Client: The target is the bacterial cold shock-like protein CspA: MANGVVKWFNNTKGYGFIAPEEGEDLFVHYSSIQIEGYRTLKGGQRVAFEIQNGEKGAHAINVSPAGESPPN

The starting minibinder is: SKEEEYRSAILKILADYLTMEELIELSSSKNLAEDVRRIMRKHPGAVREAYRRLKRLQRQYGSSFIAEVLEAVKEAQ

Backbone model:
């Protein structure tokens, strides 16, 4: 379980990137967002997620809102 | 950092032209300019528009990091 902030999310293409608290930016696809109904993210949004290492690099899965903006 | 901001802005522009897999590859790239050159060669129809948008971005920031990527896109033509 990791925390970070969404850098940007392209609503048309359904993907974007998250800046974790530590490490390199992580790819996020809309199918990995754990929000009922409207699966989207906004730049600056704080999120919790898991890091999955794949053949083409690390990406975020099980992405959910982590709380208010700004962080606690 | 400024370089992280520049990388993010570059990828945001390129996302309109590239596949998901290509964007993932670029997000972990150790030499963004070299990888952008290779990947943009696969998208010759997008090179001119991508170049124009990146040139605007470079003028806004005046960054050598962005300039290297801009040159790589130009060379993909």
């Amino acid at each position: 379980m990791a925390n970070g902030v969404v850098k940007w999310f392209n609503n048309t293409k359904g993907y974007g990137f998250i800046a974790p608290e530590e490490g390199e930016d992580l790819f996020v696809h809309y199918s990995s967002i754990q929000i009922e109904g409207y699966r989207t993210l906004k730049g600056g949004q704080r999120v919790a997620f898991e890091i999955q290492n794949g053949e083409k690099g690390a990406h975020a899965i099980n992405v959910s809102p982590a709380g208010e903006s700004p962080p606690n | 950092s400024k370089e992280e901001e520049y990388r993010s802005a570059i990828l945001k522009i390129l996302a309109d032209y590239l596949t998901m897999e290509e964007l993932i590859e670029l997000s972990s790239s150790k030499n963004l300019a070299e990888d952008v050159r290779r990947i943009m060669r696969k998208h010759p129809g997008a090179v001119r528009e991508a170049y124009r948008r990146l040139k605007r971005l470079q003028r806004q920031y005046g960054s050598s990091f962005i300039a290297e990527v801009l040159e790589a896109v130009k060379e993909a033509q």

Consultant: All structures and effects discussed here are a model's predictions, plausible but not verified by measurement.

Client: Lys12, in the binder's first helix, rests against the target's Trp8. Does the mutant with glycine in place of Lys12 lose affinity?

Consultant: Yes, predicted affinity is lost, so lysine stays. The mutant has no reliable modelled pose. Glycine probably leaves the tryptophan ring uncovered and may also loosen the helix.

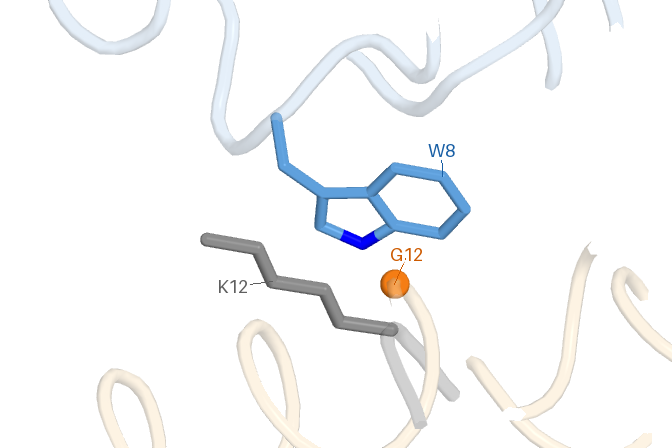
Glycine in place of Lys12 near target Trp8, with the old side chain gray, the new residue orange and the target blue. Throughout, dashed lines are the polar contacts of just the one model drawn; only those that persist from model to model count as bonds in the text.

Client: The binder's loop residue Leu18 grazes target Lys13 and Tyr15, and Ser28 in its second helix grazes target Glu24 and Lys56. With methionine in place of Leu18 and aspartate in place of Ser28, is binding tighter or looser?

Consultant: Looser, by prediction, and neither change is kept. The model cannot place this mutant with confidence, and the effects of the two changes cannot be separated.

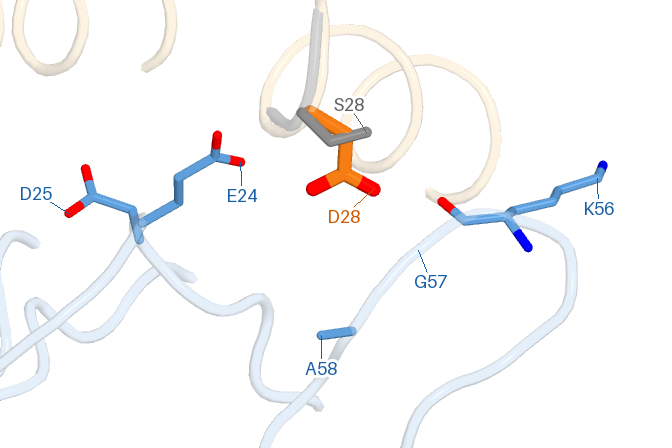
Aspartate in place of Ser28, overlaid on the earlier design's pose, with target Glu24, Asp25 and Lys56.

Client: How is binding affected by arginine in place of that same Ser28, on its own?

Consultant: Positively, in the model, making this the best design so far. Arg28 lies against target Lys56 and hydrogen-bonds to its backbone. The longer reach seems to outweigh a lost hydrogen bond between the binder's Asp16 backbone and target Lys13.

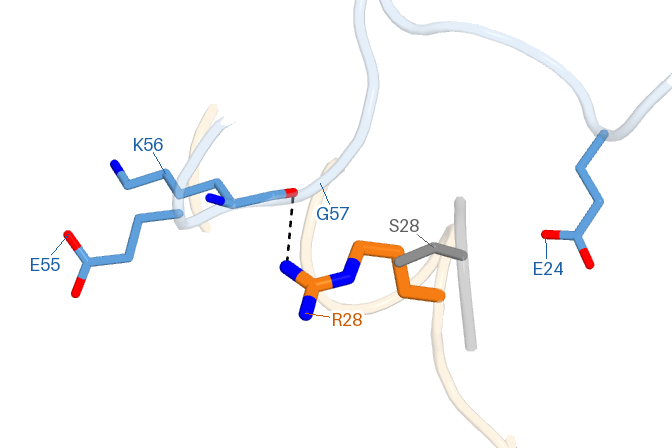
Arginine in place of Ser28, with target Glu24, Glu55, Lys56 and Gly57.

Client: Back to the binder residue lying on target Trp8: is isoleucine in place of Lys12 an upgrade?

Consultant: No, a large predicted downgrade, with no dependable pose. Since glycine also fares poorly, I infer that the ring suits lysine's long, flexible stem, which a shorter, branched side chain cannot imitate.

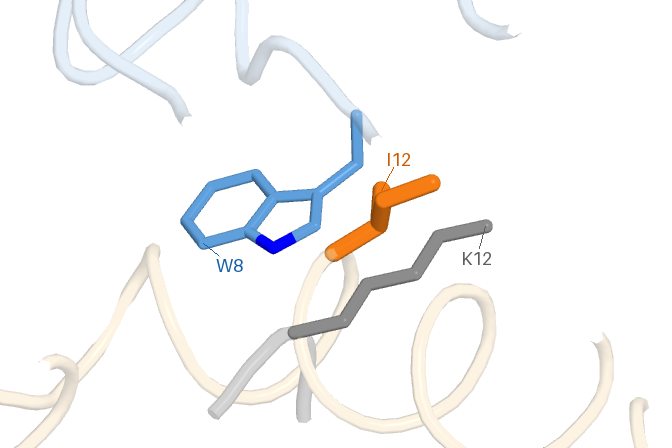
Isoleucine in place of Lys12, with target Trp8.

Client: Glu4, early in the binder's first helix, makes only light contact with target Lys7. Does arginine in place of Glu4 cost affinity?

Consultant: No, it gains predicted affinity and is carried forward. Arg4 forms a salt bridge with target Asp25 and a hydrogen bond to the backbone of target Gly23. These apparently more than repay bringing a positive charge near Lys7.

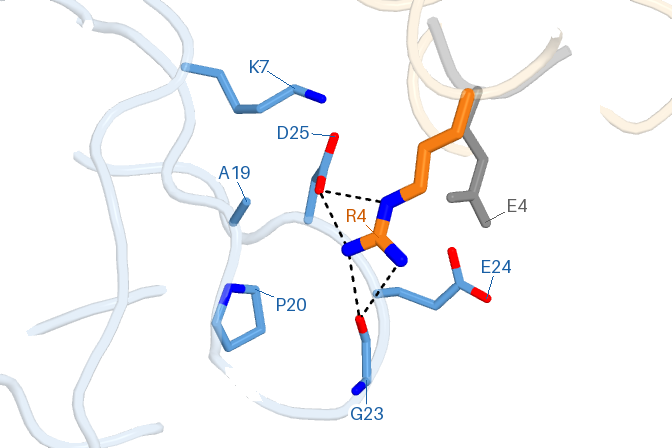
Arginine in place of Glu4, with target Lys7, Gly23 and Asp25.

Client: Ala15, in the binder's first helix, touches target Trp8, and its backbone hydrogen-bonds to target Lys13. Does glutamate in place of Ala15 bind more tightly or more loosely than the best design so far?

Consultant: Far more loosely, the model predicts. Glu15 gains a salt bridge with target Lys13 and a hydrogen bond to target Asn10. However, binder Asp16 loses its bond to Asn10, and binder Ser8 and Leu23 lose contacts with Trp8. Fitting a charged group here probably disturbs the surrounding interface.

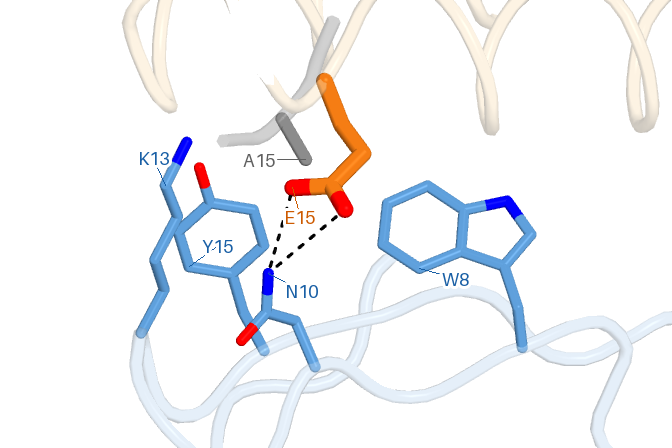
Glutamate in place of Ala15, with target Trp8, Asn10, Lys13 and Tyr15.

Client: In the binder's first helix, Arg4 engages target Gly23 and Asp25, and Asp16 hydrogen-bonds to target Asn10. How is binding affected by glutamate in place of both Arg4 and Asp16?

Consultant: Negatively, by prediction, so both changes are dropped. Glu16 keeps the bond to Asn10, while Glu4 merely brushes target Lys7. Giving up the arginine's contacts is a likely cause, though the change at position 16 may contribute.

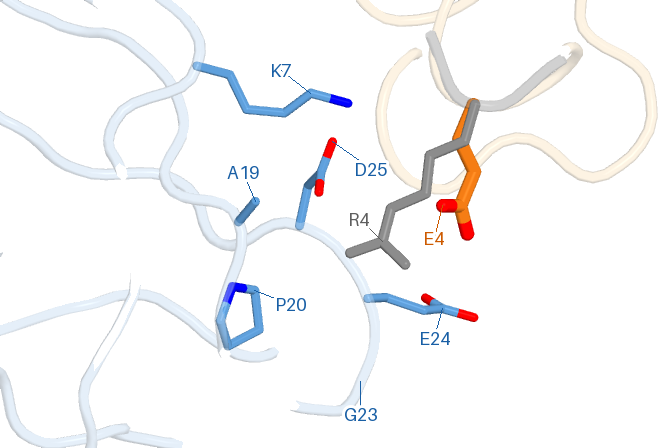
Glutamate in place of Arg4, with target Lys7, Gly23 and Asp25.

Client: Ser27, in the binder's second helix, sits against target Phe17. Is asparagine in place of Ser27 an upgrade?

Consultant: No, more of a sidegrade in predicted binding, so serine stays. Asn27 still touches Phe17 and adds a hydrogen bond to the backbone of target Asp25. Binder Arg4 is no longer close to target Lys7, but binder Leu23 loses target Trp8, so gains and losses may cancel.

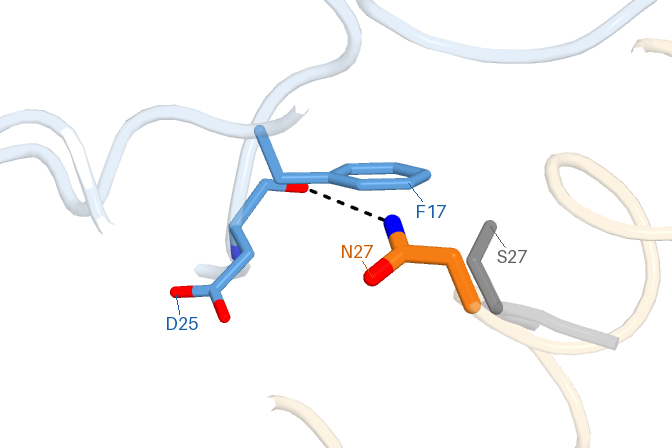
Asparagine in place of Ser27, with target Phe17 and Asp25.

Client: Binder Ala15 contacts target Trp8 and Lys13, while Glu21 in the binder's second helix leans on target Lys56 and forms a salt bridge with it. Is affinity lost with valine in place of Ala15 and aspartate in place of Glu21?

Consultant: No, computed affinity rises, and both changes join the best design so far. Val15 nestles among target Trp8, Asn10, Lys13 and Tyr15, Asp21 keeps the salt bridge, and binder Arg4 settles against target Asp25. Filling that hollow with a small nonpolar group plausibly helps, but neither change can be credited alone.

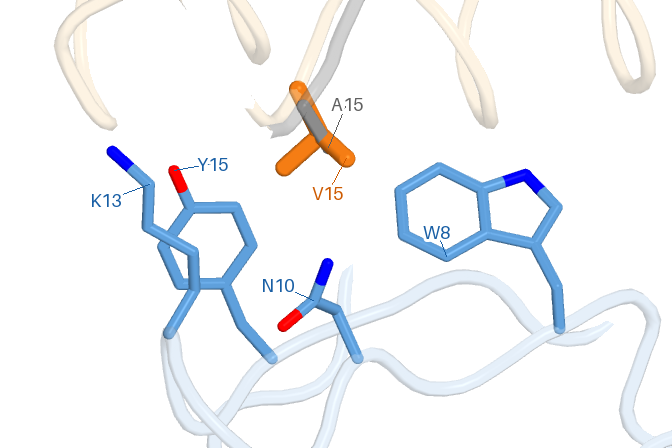
Valine in place of Ala15, with target Trp8, Asn10, Lys13 and Tyr15.

Client: Binder Asp21 now pairs with target Lys56. Does arginine in place of Asp21 make binding tighter or looser?

Consultant: Neither; it is expected to bind about as well, and aspartate stays. Arg21 lies along Lys56 despite their like charges. That contact may make up for the salt bridge, or the bridge may be worth little, as is common where water competes for charges.

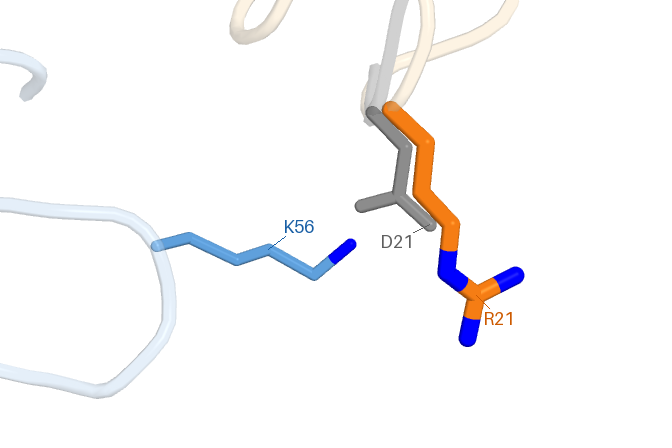
Arginine in place of Asp21, with target Lys56.

Client: Leu11, in the binder's first helix, meets target Phe17. How is binding affected by valine in place of Leu11?

Consultant: Negatively, according to the model. Val11 touches target Trp8 instead of Phe17, and binder Arg4 no longer rests against target Asp25. Valine is probably too short to reach the phenylalanine, and it is generally less suited to helices than leucine.

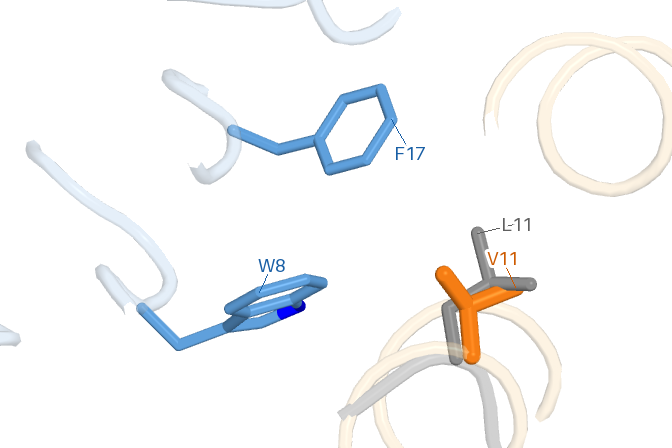
Valine in place of Leu11, with target Trp8 and Phe17.

Client: Leu23, in the binder's second helix, lies against target Trp8, Tyr15 and Phe17. Is phenylalanine in place of Leu23 an upgrade?

Consultant: No, a large downgrade in predicted binding. Phe23 keeps those partners and adds target Phe27. Binder Ile24 gains contact with target Lys56, while binder Val15 loses its packing against target Lys13. The contacts do not explain so large a drop; perhaps the rigid ring crowds a space that leucine already fills.

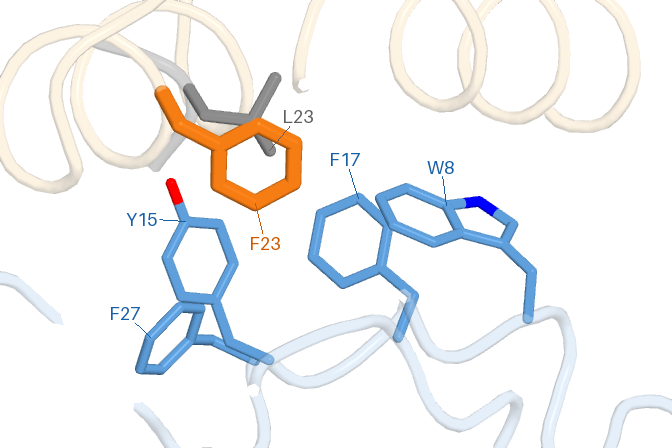
Phenylalanine in place of Leu23, with target Trp8, Tyr15, Phe17 and Phe27.

Client: Glu34, in the binder's third helix, has no lasting contact with the target. Does the mutant with arginine in place of Glu34 lose affinity?

Consultant: No, it gains affinity in the model and becomes the best design so far. Arg34 makes no consistent target contact either, so contacts offer no explanation. An effect on overall charge or on the binder's own fold is possible.

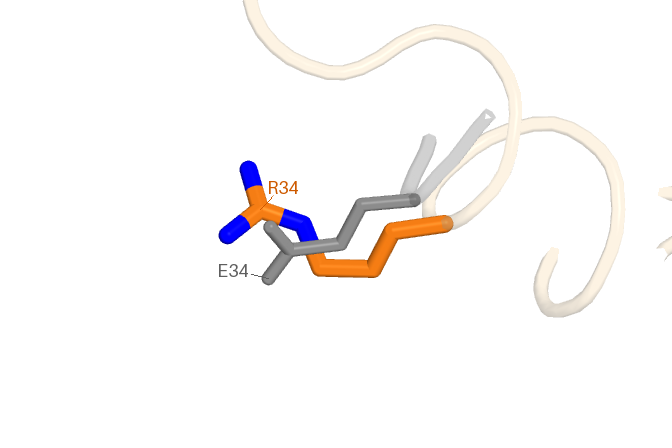
Arginine in place of Glu34, with no target residue near enough to be drawn.

Client: Ser8, in the binder's first helix, touches target Lys7, and its backbone hydrogen-bonds to target Trp8. With aspartate in place of Ser8, is the target held more tightly or more loosely?

Consultant: More loosely, by prediction. Asp8 forms a salt bridge with Lys7, but sits near the negative target Asp25 and lacks the bond to Trp8. Binder Arg4 also loses its bond to target Gly23, and binder Arg28 its packing against target Lys56. Repulsion and these losses probably outweigh the new bridge.

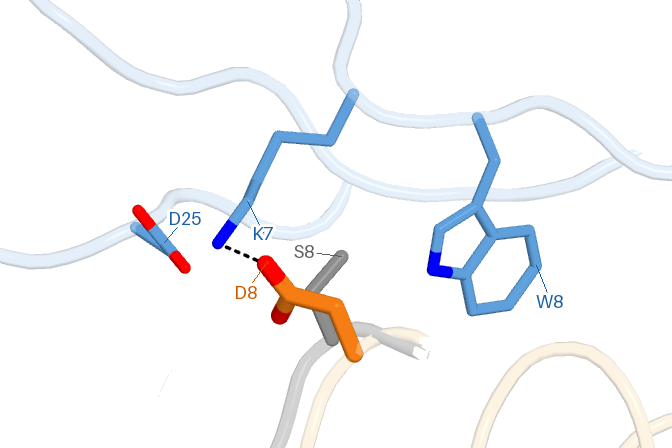
Aspartate in place of Ser8, with target Lys7, Trp8 and Asp25.

Client: Met20, in the binder's second helix, covers target Tyr15 and Phe27, and its backbone hydrogen-bonds to that tyrosine. How is binding affected by alanine in place of Met20?

Consultant: Negatively, as modelled. Ala20 keeps the same partners, and the backbone of binder Leu18 gains a hydrogen bond to Tyr15, so the pattern of contacts does not explain it. A methyl group presumably covers less of the rings than methionine does.

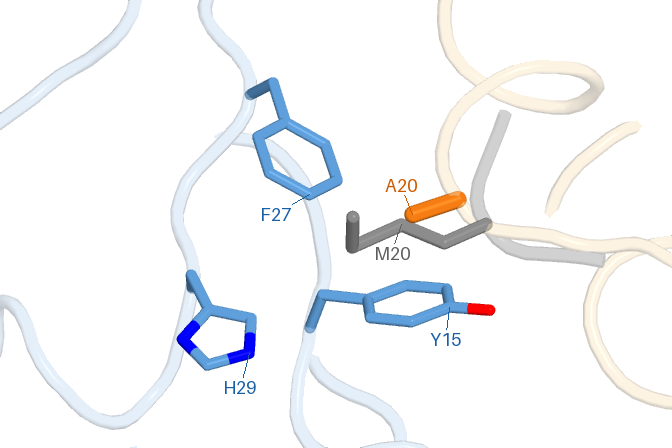
Alanine in place of Met20, with target Tyr15, Phe27 and His29.

Client: Binder Val15 sits among target Trp8, Asn10, Lys13 and Tyr15. Is isoleucine in place of Val15 an upgrade?

Consultant: No, a predicted downgrade. Ile15 touches the same residues and its backbone hydrogen-bonds to Lys13, but binder Met20 loses its bond to Tyr15 and binder Leu23 loses Trp8. The extra carbon may push its neighbours out of position.

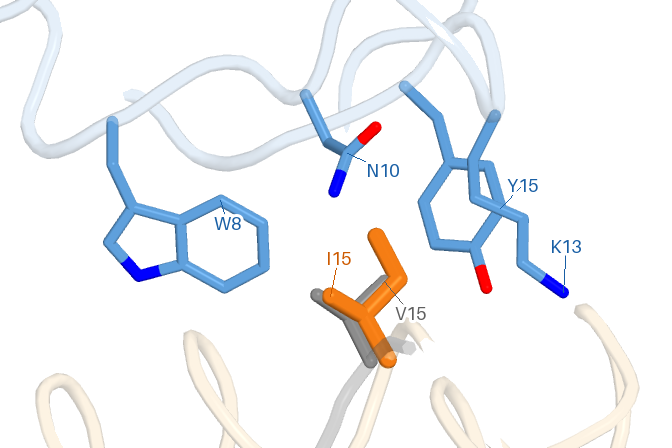
Isoleucine in place of Val15, with target Trp8, Asn10, Lys13 and Tyr15.

Client: Which design comes out best overall?

Consultant: The one carrying Arg4, Val15, Asp21, Arg28 and Arg34. It is predicted to bind far better than the start, and its interface is modelled with confidence. Its sequence is: SKEREYRSAILKILVDYLTMDELIELSRSKNLARDVRRIMRKHPGAVREAYRRLKRLQRQYGSSFIAEVLEAVKEAQ

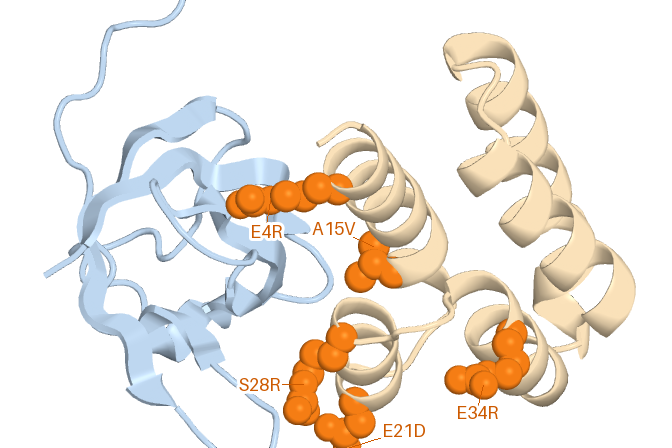
The whole final complex, with the target pale blue, the binder pale orange and the side chains that differ from the start as orange spheres.

Client: What does this target want from a binder?

Consultant: The predictions favor well-fitted nonpolar cover for the aromatic residues on the target's strands: Trp8, Tyr15, Phe17 and Phe27. On the binder, that means leucine at 11 and 23, lysine's long stem at 12 and methionine at 20. Position 15 appears to suit a compact side chain such as valine, although its gain comes together with aspartate at 21.

Around that core, they favor arginine at binder position 4, reaching target Gly23 and Asp25, and at 28, reaching the target's Lys56 loop. Arginine at 34 is favored too, for no evident reason. Binder position 8 does better with small, neutral serine, while 21 tolerates either charge and 27 accepts serine or asparagine.

The predictions weigh most heavily against isoleucine at 12, glutamate at 15 and phenylalanine at 23. They also discourage trimming the side chains at 11, 12 or 20, enlarging 15 to isoleucine, and putting aspartate at 8. An added salt bridge or a bigger side chain seems a poor trade when it unsettles the contacts around the target's rings.